Designing a minibinder against the NbdA GGDEF domain

Target, the GGDEF domain of the Pseudomonas aeruginosa cyclic di-GMP phosphodiesterase NbdA: KGLAVMFLDLDHFKRINDSLGHDSGDQLLKIVSERIRSVLRDSDVVARFAGDEFCVLADLTQDHEAHILSQRLMQKMKEPIALDGRTLVMTASVGVSLYPNDGEQCEELLKNAGLALHQSKACGRNNAQFFSR

Starting binder, 92 residues: MRAELLERFLRIAEENLARLRAARERAERSGATKRNRPRPFDPDQEFDPSGNFGLDPDDGKYSAATLDAYIDLAERGYEALRRAVEAEVRSQ

Structure prediction before any mutation:
Amino acid sequence: KGLAVMFLDLDHFKRINDSLGHDSGDQLLKIVSERIRSVLRDSDVVARFAGDEFCVLADLTQDHEAHILSQRLMQKMKEPIALDGRTLVMTASVGVSLYPNDGEQCEELLKNAGLALHQSKACGRNNAQFFSR
Amino acid sequence: MRAELLERFLRIAEENLARLRAARERAERSGATKRNRPRPFDPDQEFDPSGNFGLDPDDGKYSAATLDAYIDLAERGYEALRRAVEAEVRSQ
């Protein structure tokens, strides 16, 4: 039984958040959180671990499910957000590591998902990258 | 062992939640009630995955309201992890 560890980062969040009023950034984070949870099962975990990154832990029956989930997350994030009298559109970058193939320990899986996320940003954002040794 | 893996994630989530709650208390004492100042983390800057398992230590720039939103997400994640650990242990 496998596990996907995913980091999801909102592309250009700082720039978008700076364009909003004082209270709107908090509302944006709540909307984003709800969107992530709407894609996930109750058994899946979403948490913010560091910076503006969200961490998703998802049980897998098959490894291809992680790809499907990452695509669903990115597509959900692209839906327009009505906030502060504006319509915002954002994208997300996703880095994925897979237990056990990409590590058997938590720290290794987190590190490798983070490296994959870095690659996603380096490749132009708005994509999902799976860790590769 | 998958159970040990999930337990380690649970401890990280617990530490993250504790740090968020401490930061929220500091923000309340200091009167930080607004803040959409740029976050200390910039997604265009260097990412260090080995050091980012928990809260940014300098999150005192976040308002209490912002921290409440982060705490809600962290609490939901912590509870989901706790249930997953319990289910995994019980299945052994």

The binder meets the site with two helices and the long loop between them. Helix 1 lies against a largely nonpolar target patch that includes Leu57, Cys106 and Leu110. Helix 2 spans a target helix bearing Asp26, Lys30 and Arg37 and a strand bearing Val45 to Arg48. All structures and mutation effects here are computed predictions, not measurements. Each variant is made from, and compared with, the baseline, meaning the best design so far.

Which label fits F53E, A80R and L81I together: beneficial, detrimental or neutral? Neutral, by prediction, so the starting design stays. The binder sits differently: position 53 moves from target Leu110 to Lys14, and position 81 from target Val45 and Leu57 to Ala47. Binder Arg80 lies near target Arg37, where like charges may repel.

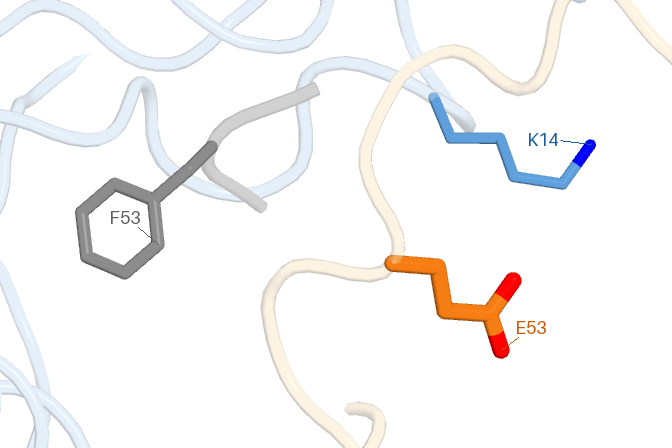
F53E near target Lys14, with the old binder laid onto the new pose, the old side chain gray, the new one orange and target residues blue. Only one of the repeated predictions is pictured each time, with dashes for its possible hydrogen bonds; a bond that most other predictions lack is treated as absent in the text.

Compared with the baseline, does the M1S, F53E, Y70F variant have better predicted binding? Yes, slightly, and it becomes the baseline. Binder Phe70 rests on target Leu29 and Arg48 as tyrosine did, so the hydroxyl seems dispensable. Ser1 remains peripheral, and Glu53 gives up the contact with target Leu110. As the binder shifts, its Arg35 and Lys61 gain salt bridges to target Asp18 and Asp52, though no single mutation can be credited.

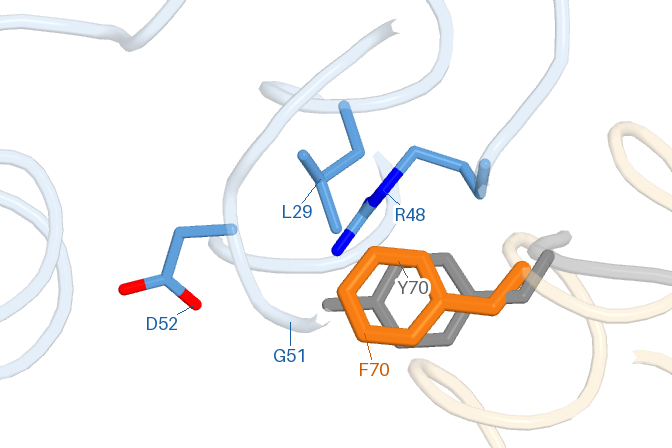
Y70F beside target Leu29, Arg48, Gly51 and Asp52.

What is the verdict on E46A, P49Y and K61E? Detrimental in the prediction, so none is kept. Binder Tyr49 newly reaches target Arg15, Ile16 and Ser19, and Ala46 grazes the target around Thr87. However, reversing the charge at binder position 61 removes the salt bridge to target Asp52, and bridges to target Glu107 and Asp18 also disappear. These losses may outweigh the new contacts.

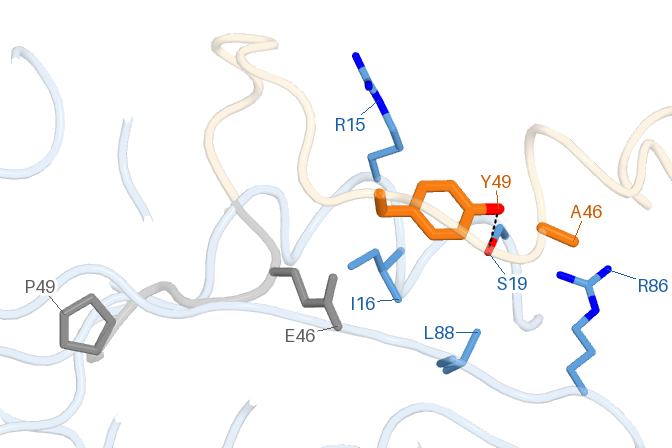
P49Y and E46A with target Arg15, Ile16, Ser19, Arg86 and Leu88, the old binder superimposed on the new pose.

How would N16Y and R76E change the binder's engagement with the target? They are predicted to strengthen it slightly, and both are carried forward. Binder Tyr16 replaces asparagine's hydrogen bond to the target Arg48 backbone with packing along Arg48, Phe49 and Ala50. Binder Arg76 had no stable partner in the baseline, whereas Glu76 forms a salt bridge with target Arg37. The broader ring and the complementary charge could each help.

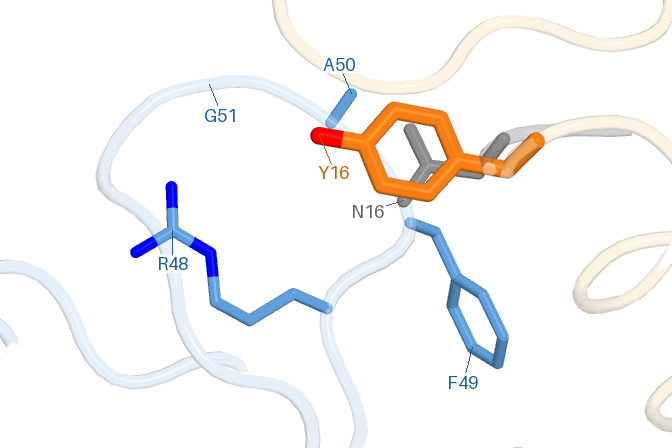
N16Y against target Arg48, Phe49, Ala50 and Gly51.

Are E15V, D44I and A69F together beneficial, detrimental or neutral? Beneficial, as modelled, and all three join the baseline. Binder Ala69 hardly reached target Lys30, but Phe69 lies across Lys30, Ser33 and Glu34. Binder Ile44 gains contact with target Lys111, while Val15 stays off the interface. Even charged target residues have carbon-rich stems, and covering these may explain the gain.

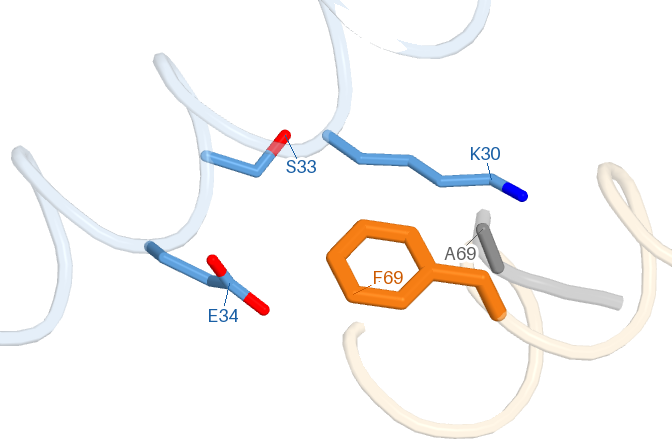
A69F with target Lys30, Ser33 and Glu34, the old binder overlaid on the new pose.

Does predicted binding improve over the baseline with Y16D, F69A and E76R? No, it declines sharply, and the variant is dropped. Binder Asp16 forms a salt bridge with target Arg48 but lacks the backbone hydrogen bond that Tyr16 now makes there. Ala69 gives up the ring's coverage of the target helix, and Arg76 loses the pairing with target Arg37. One new salt bridge apparently cannot repay these combined losses.

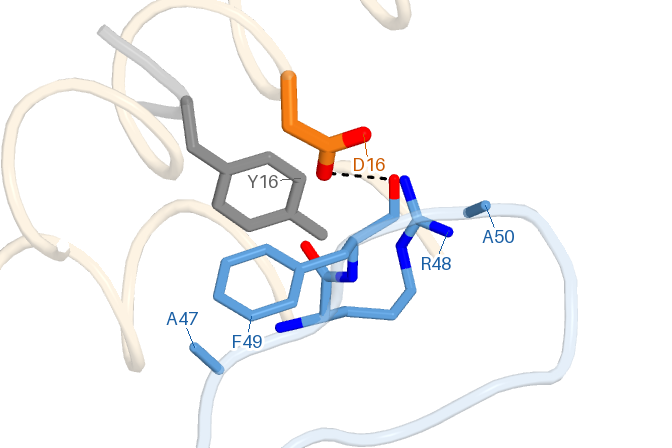
Y16D beside target Ala47, Arg48, Phe49 and Ala50.

What is the verdict on D72E with G77A? Predicted to be neutral, leaving the baseline as it is. Neither acid at binder position 72 holds on to the target. Ala77 only brushes target Val45, Val46 and Ala47, so there seems to be room for a methyl group, with little reward for it.

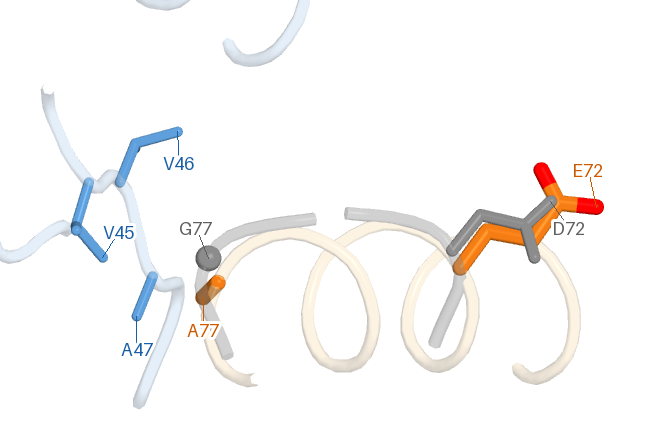
G77A and D72E, shown with target Val45, Val46 and Ala47.

How would R37M and L73N affect engagement? They weaken it greatly in the prediction and are discarded. Binder Met37 gains a contact with target Arg48. Binder Leu73 nestled against target Arg37 and Val46, whereas Asn73 offers just a backbone hydrogen bond to that arginine. Putting a polar amide where a nonpolar side chain sat is a plausible cause, although the two mutations are not separated.

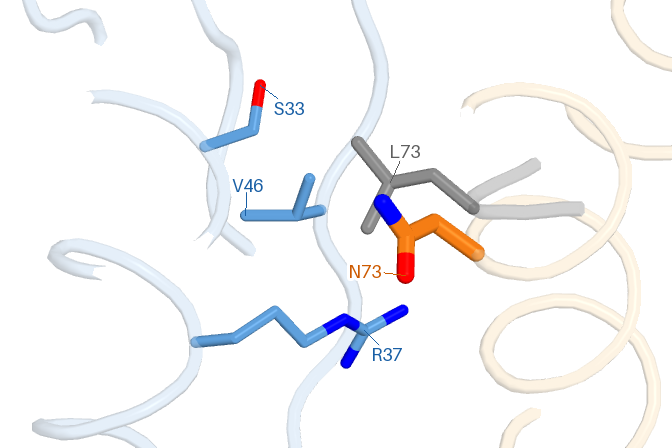
L73N near target Ser33, Arg37 and Val46.

Which label suits R2V, I44E and F47M: beneficial, detrimental or neutral? Strongly detrimental, as computed, so the baseline stands. Binder Val2 still touches target Tyr99 but loses arginine's backbone hydrogen bond there and its salt bridge to target Asp59. Glu44 loses isoleucine's contact with target Lys111, and Met47 merely skims target Arg15. The binder adopts a different pose, perhaps because two footholds go at once.

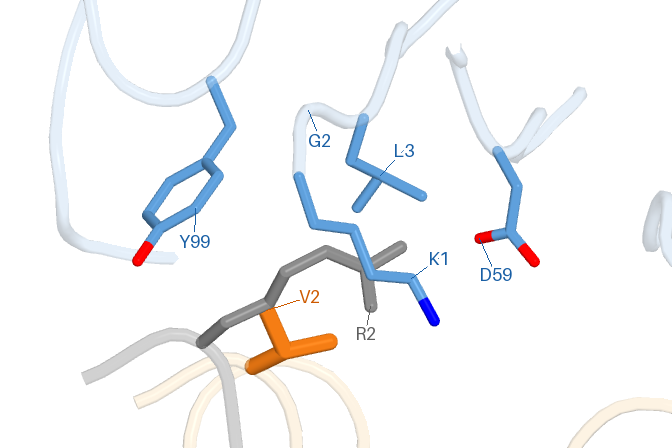
R2V among target Lys1, Gly2, Leu3, Asp59 and Tyr99.

Is the F41M, T66H, G77W variant expected to bind better than the baseline? No, it is expected to bind far worse and is set aside. Binder Met41 keeps the contact with target Phe49, while His66 hydrogen-bonds to target His22 in place of threonine's bond to Asp26. Trp77 reaches target Ala47 and Phe49. Its bulk may displace the binder, which shifts and loses polar links to target Glu107 and Arg48.

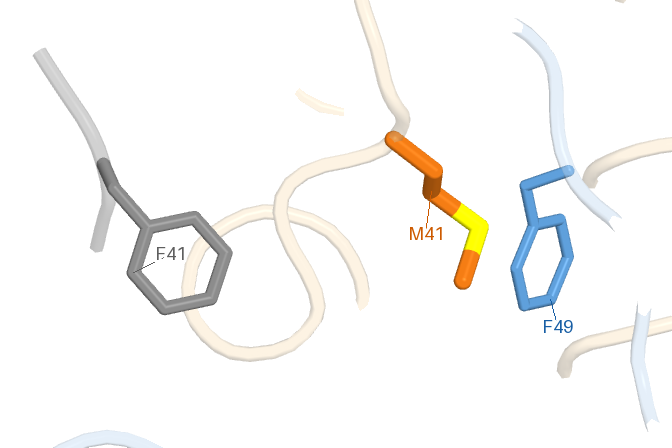
F41M next to target Phe49, with the old binder placed on the new pose.

What is the verdict on S1N, F9V and K61H? Severely detrimental by prediction, and nothing is retained. The binder cannot be placed reliably, so there are no new contacts to interpret. In the baseline, binder Ser1 and Lys61 make little or no contact, while Phe9 sits among target Leu3, Val5, Leu57, Cys106 and Leu110. That makes valine, which is smaller and less suited to helices, the likeliest cause.

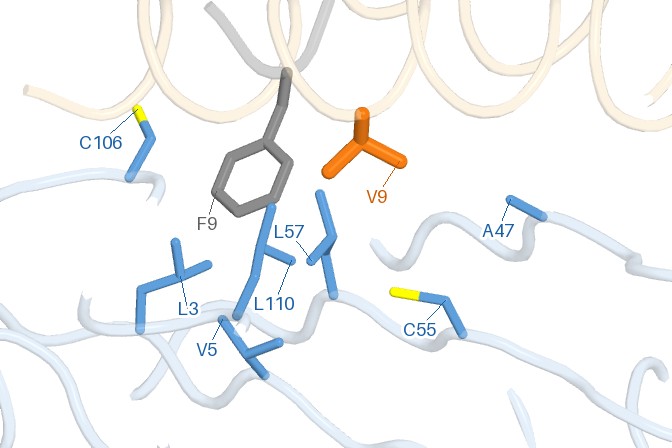
F9V with target Leu3, Val5, Leu57, Cys106 and Leu110.

How would R8Y and P49Y alter engagement? They are modelled to weaken it, so the baseline holds. Binder Tyr8 stays against target Cys106 but cannot replace arginine's salt bridge to target Glu107. Tyr49, like the proline before it, finds no lasting partner. The lost charge pair may matter, as may removing a proline that restrains the loop.

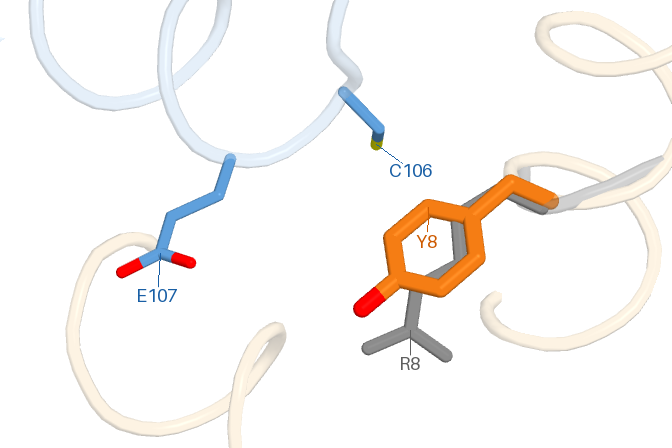
R8Y beside target Cys106 and Glu107.

Beneficial, detrimental or neutral: which describes P40K, G77A and A80R? Beneficial in the prediction, and this variant becomes the baseline. Where binder Pro40 had no partner, Lys40 bridges to target Asp9 and Asp52, despite nearby target Lys121. Arg80 reaches beyond alanine to hydrogen-bond with the target backbone at Arg41, Asp42 and Asp44. In the earlier neutral variant it lay beside target Arg37, so its value probably depends on context. Binder Ala77 again makes only light contact.

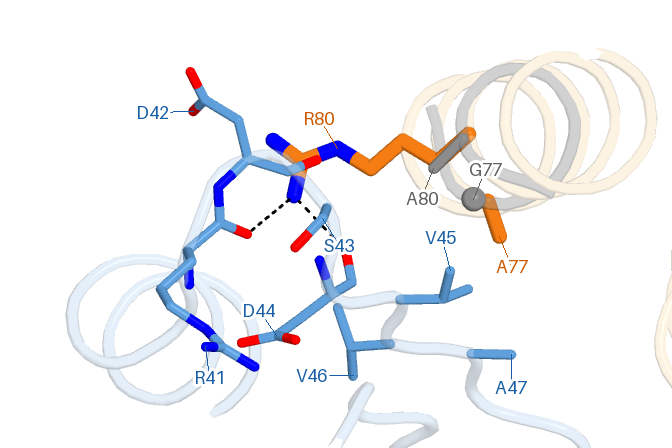
A80R and G77A along the target stretch from Arg41 to Ala47.

Against this baseline, do F41Y, Y62W and L73Y improve predicted binding? No, it is on a par, and they are not adopted. Binder Tyr73 extends beyond leucine's contact with target Arg37 to Ser33, Val46, Ala47 and Phe54. Trp62 hydrogen-bonds to target Asp26, and Tyr41 has no regular partner. Meanwhile, binder Tyr16 loses its hydrogen bonds to target Arg48, so gains and losses may cancel.

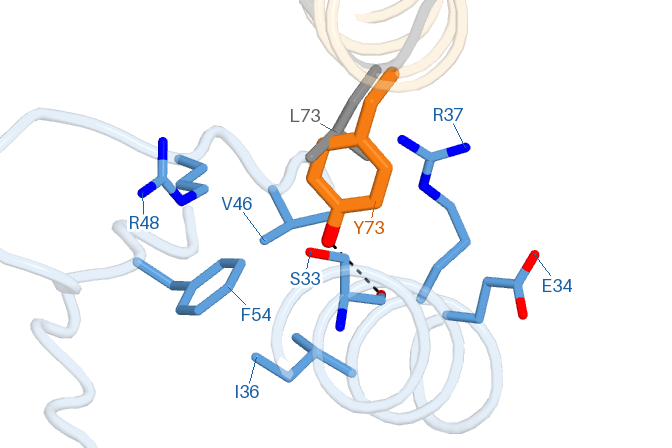
L73Y among target Ser33, Arg37, Val46, Arg48 and Phe54.

What is the verdict on P43D, A77L and R80Y? Detrimental, as modelled, so they are left out. Binder Asp43 loses proline's faint contact with target Phe7, while Leu77 presses on target Val45, Ala47 and Phe49. Tyr80 exchanges arginine's backbone bonds for hydrogen bonds to target Ser43 and Asp59. The binder shifts and helix 1 loses contacts with target Leu3, Val5 and Glu107, suggesting that local packing comes at a cost elsewhere.

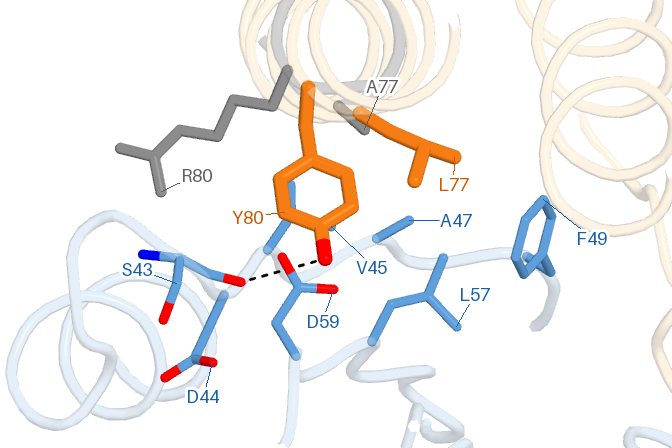
R80Y and A77L with target Ser43, Asp44, Val45, Ala47, Phe49, Leu57 and Asp59.

How would R19F, R35V and A84M change engagement? They leave predicted engagement about the same, and the baseline is unchanged. Binder position 19 remains off the interface, and Met84 only grazes the target. Val35 loses arginine's contact with target His22 and salt bridge to Asp26. That bridge seems expendable, possibly because binder Lys34 now pairs with target Asp23.

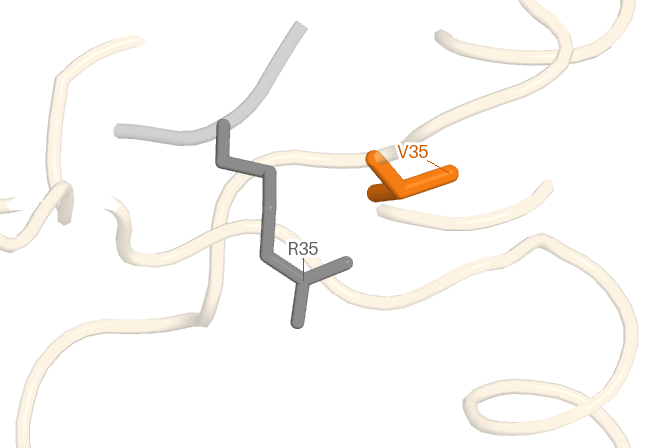
R35V with the old binder laid onto the new pose and no target residue near enough to draw.

Which label applies to R2V with T66Q: beneficial, detrimental or neutral? Strongly detrimental by prediction, so neither is kept. Binder Gln66 hydrogen-bonds to target Asp26 but loses threonine's contact with Lys30. Val2 again forfeits the salt bridge to target Asp59 and the backbone bond with Tyr99. Both variants containing R2V fall steeply, which points to binder Arg2 as an anchor without isolating it.

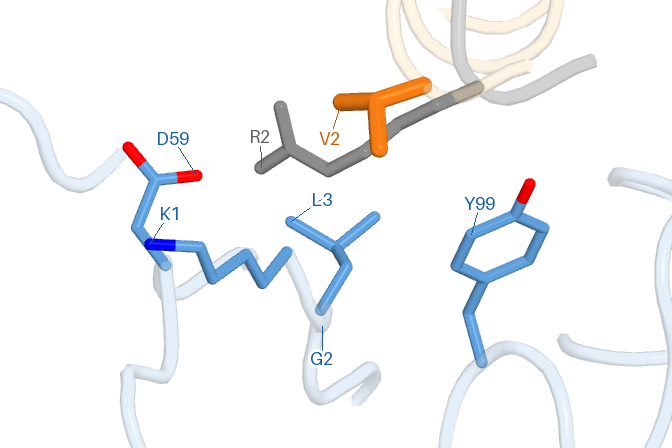
R2V shown with target Lys1, Gly2, Leu3, Asp59 and Tyr99.

Does the R35V, E76R, R80A variant improve on the baseline's predicted binding? No, it declines slightly and is not taken forward. Binder Arg76 faces target Arg37 with a like charge in place of a salt bridge, and Ala80 loses the bonds to the target backbone. Val35 releases target Asp26, but the binder's own Arg37 takes over that pairing, which may soften the loss.

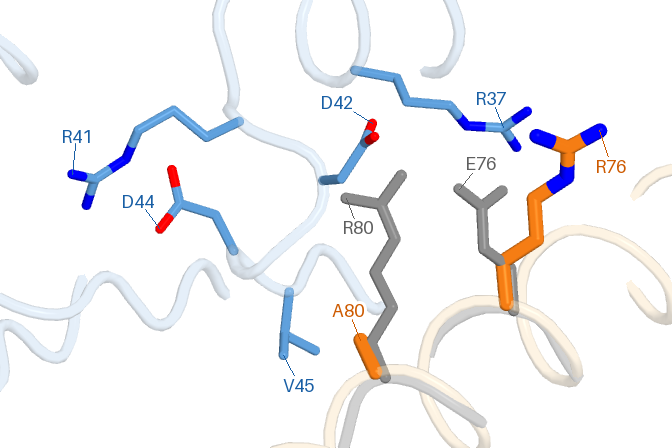
R80A and E76R near target Arg37, Arg41, Asp42, Asp44 and Val45.

What is the verdict on F9L, R35Y and P43Q? Neutral, as computed, so the baseline remains. Binder Leu9 keeps target Leu57 and Cys106 while losing Val5 and Leu110. Tyr35 replaces the salt bridge to target Asp26 with a hydrogen bond, and Gln43 has no consistent contact. Leucine may fill enough of the nonpolar patch where valine did not, though the accompanying mutations differ.

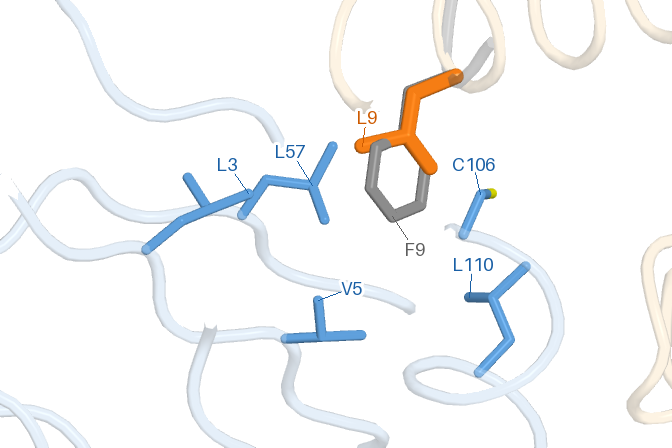
F9L among target Leu3, Val5, Leu57, Cys106 and Leu110.

The best design overall is the baseline established by P40K, G77A and A80R, which also carries M1S, E15V, N16Y, D44I, F53E, A69F, Y70F and R76E. Its interface is modelled with confidence, and it is predicted to engage the target far better than the starting binder.

Its sequence: SRAELLERFLRIAEVYLARLRAARERAERSGATKRNRPRKFDPIQEFDPSGNEGLDPDDGKYSAATLDFFIDLAEEAYERLRRAVEAEVRSQ

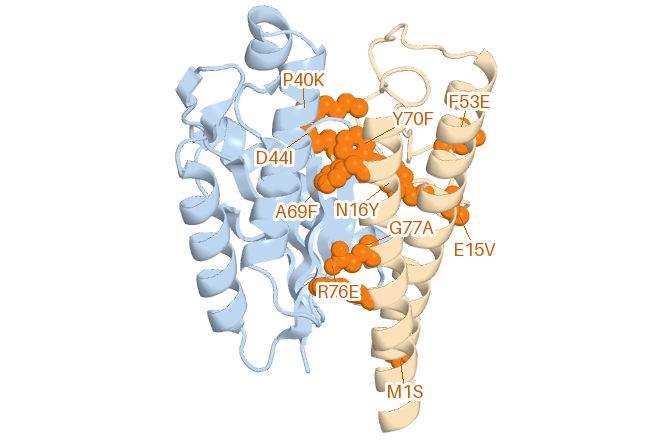
The whole final complex, with the target pale blue, the binder pale orange and side chains that differ from the start as orange spheres.

On binder helix 1, the predictions favor nonpolar packing supported by charge pairs. Leu5 and a sizeable hydrophobic residue at position 9, phenylalanine or leucine, cover the target patch around Cys106, while Arg2 and Arg8 pair with target Asp59 and Glu107. Tyrosine at position 16 lies on target Arg48 and Phe49.

On binder helix 2, they favor phenylalanines at 69 and 70 against target Leu29, Lys30, Ser33 and Arg48, and leucine or tyrosine at 73. An acid at 76 complements target Arg37, and arginine at 80 reaches the target backbone around Asp42. In the binder loop, lysine at 40 suits target Asp9 and Asp52, while position 35 tolerates variety.

Because the mutations come in groups, the cautions are inferences too. The predictions disfavor valine at binder position 2 or 9, tyrosine at 8 or 49, aspartate at 16, asparagine at 73, a positive charge at 76 and bulky residues at 77. Extra contacts seem worth having only when the binder keeps its main anchors.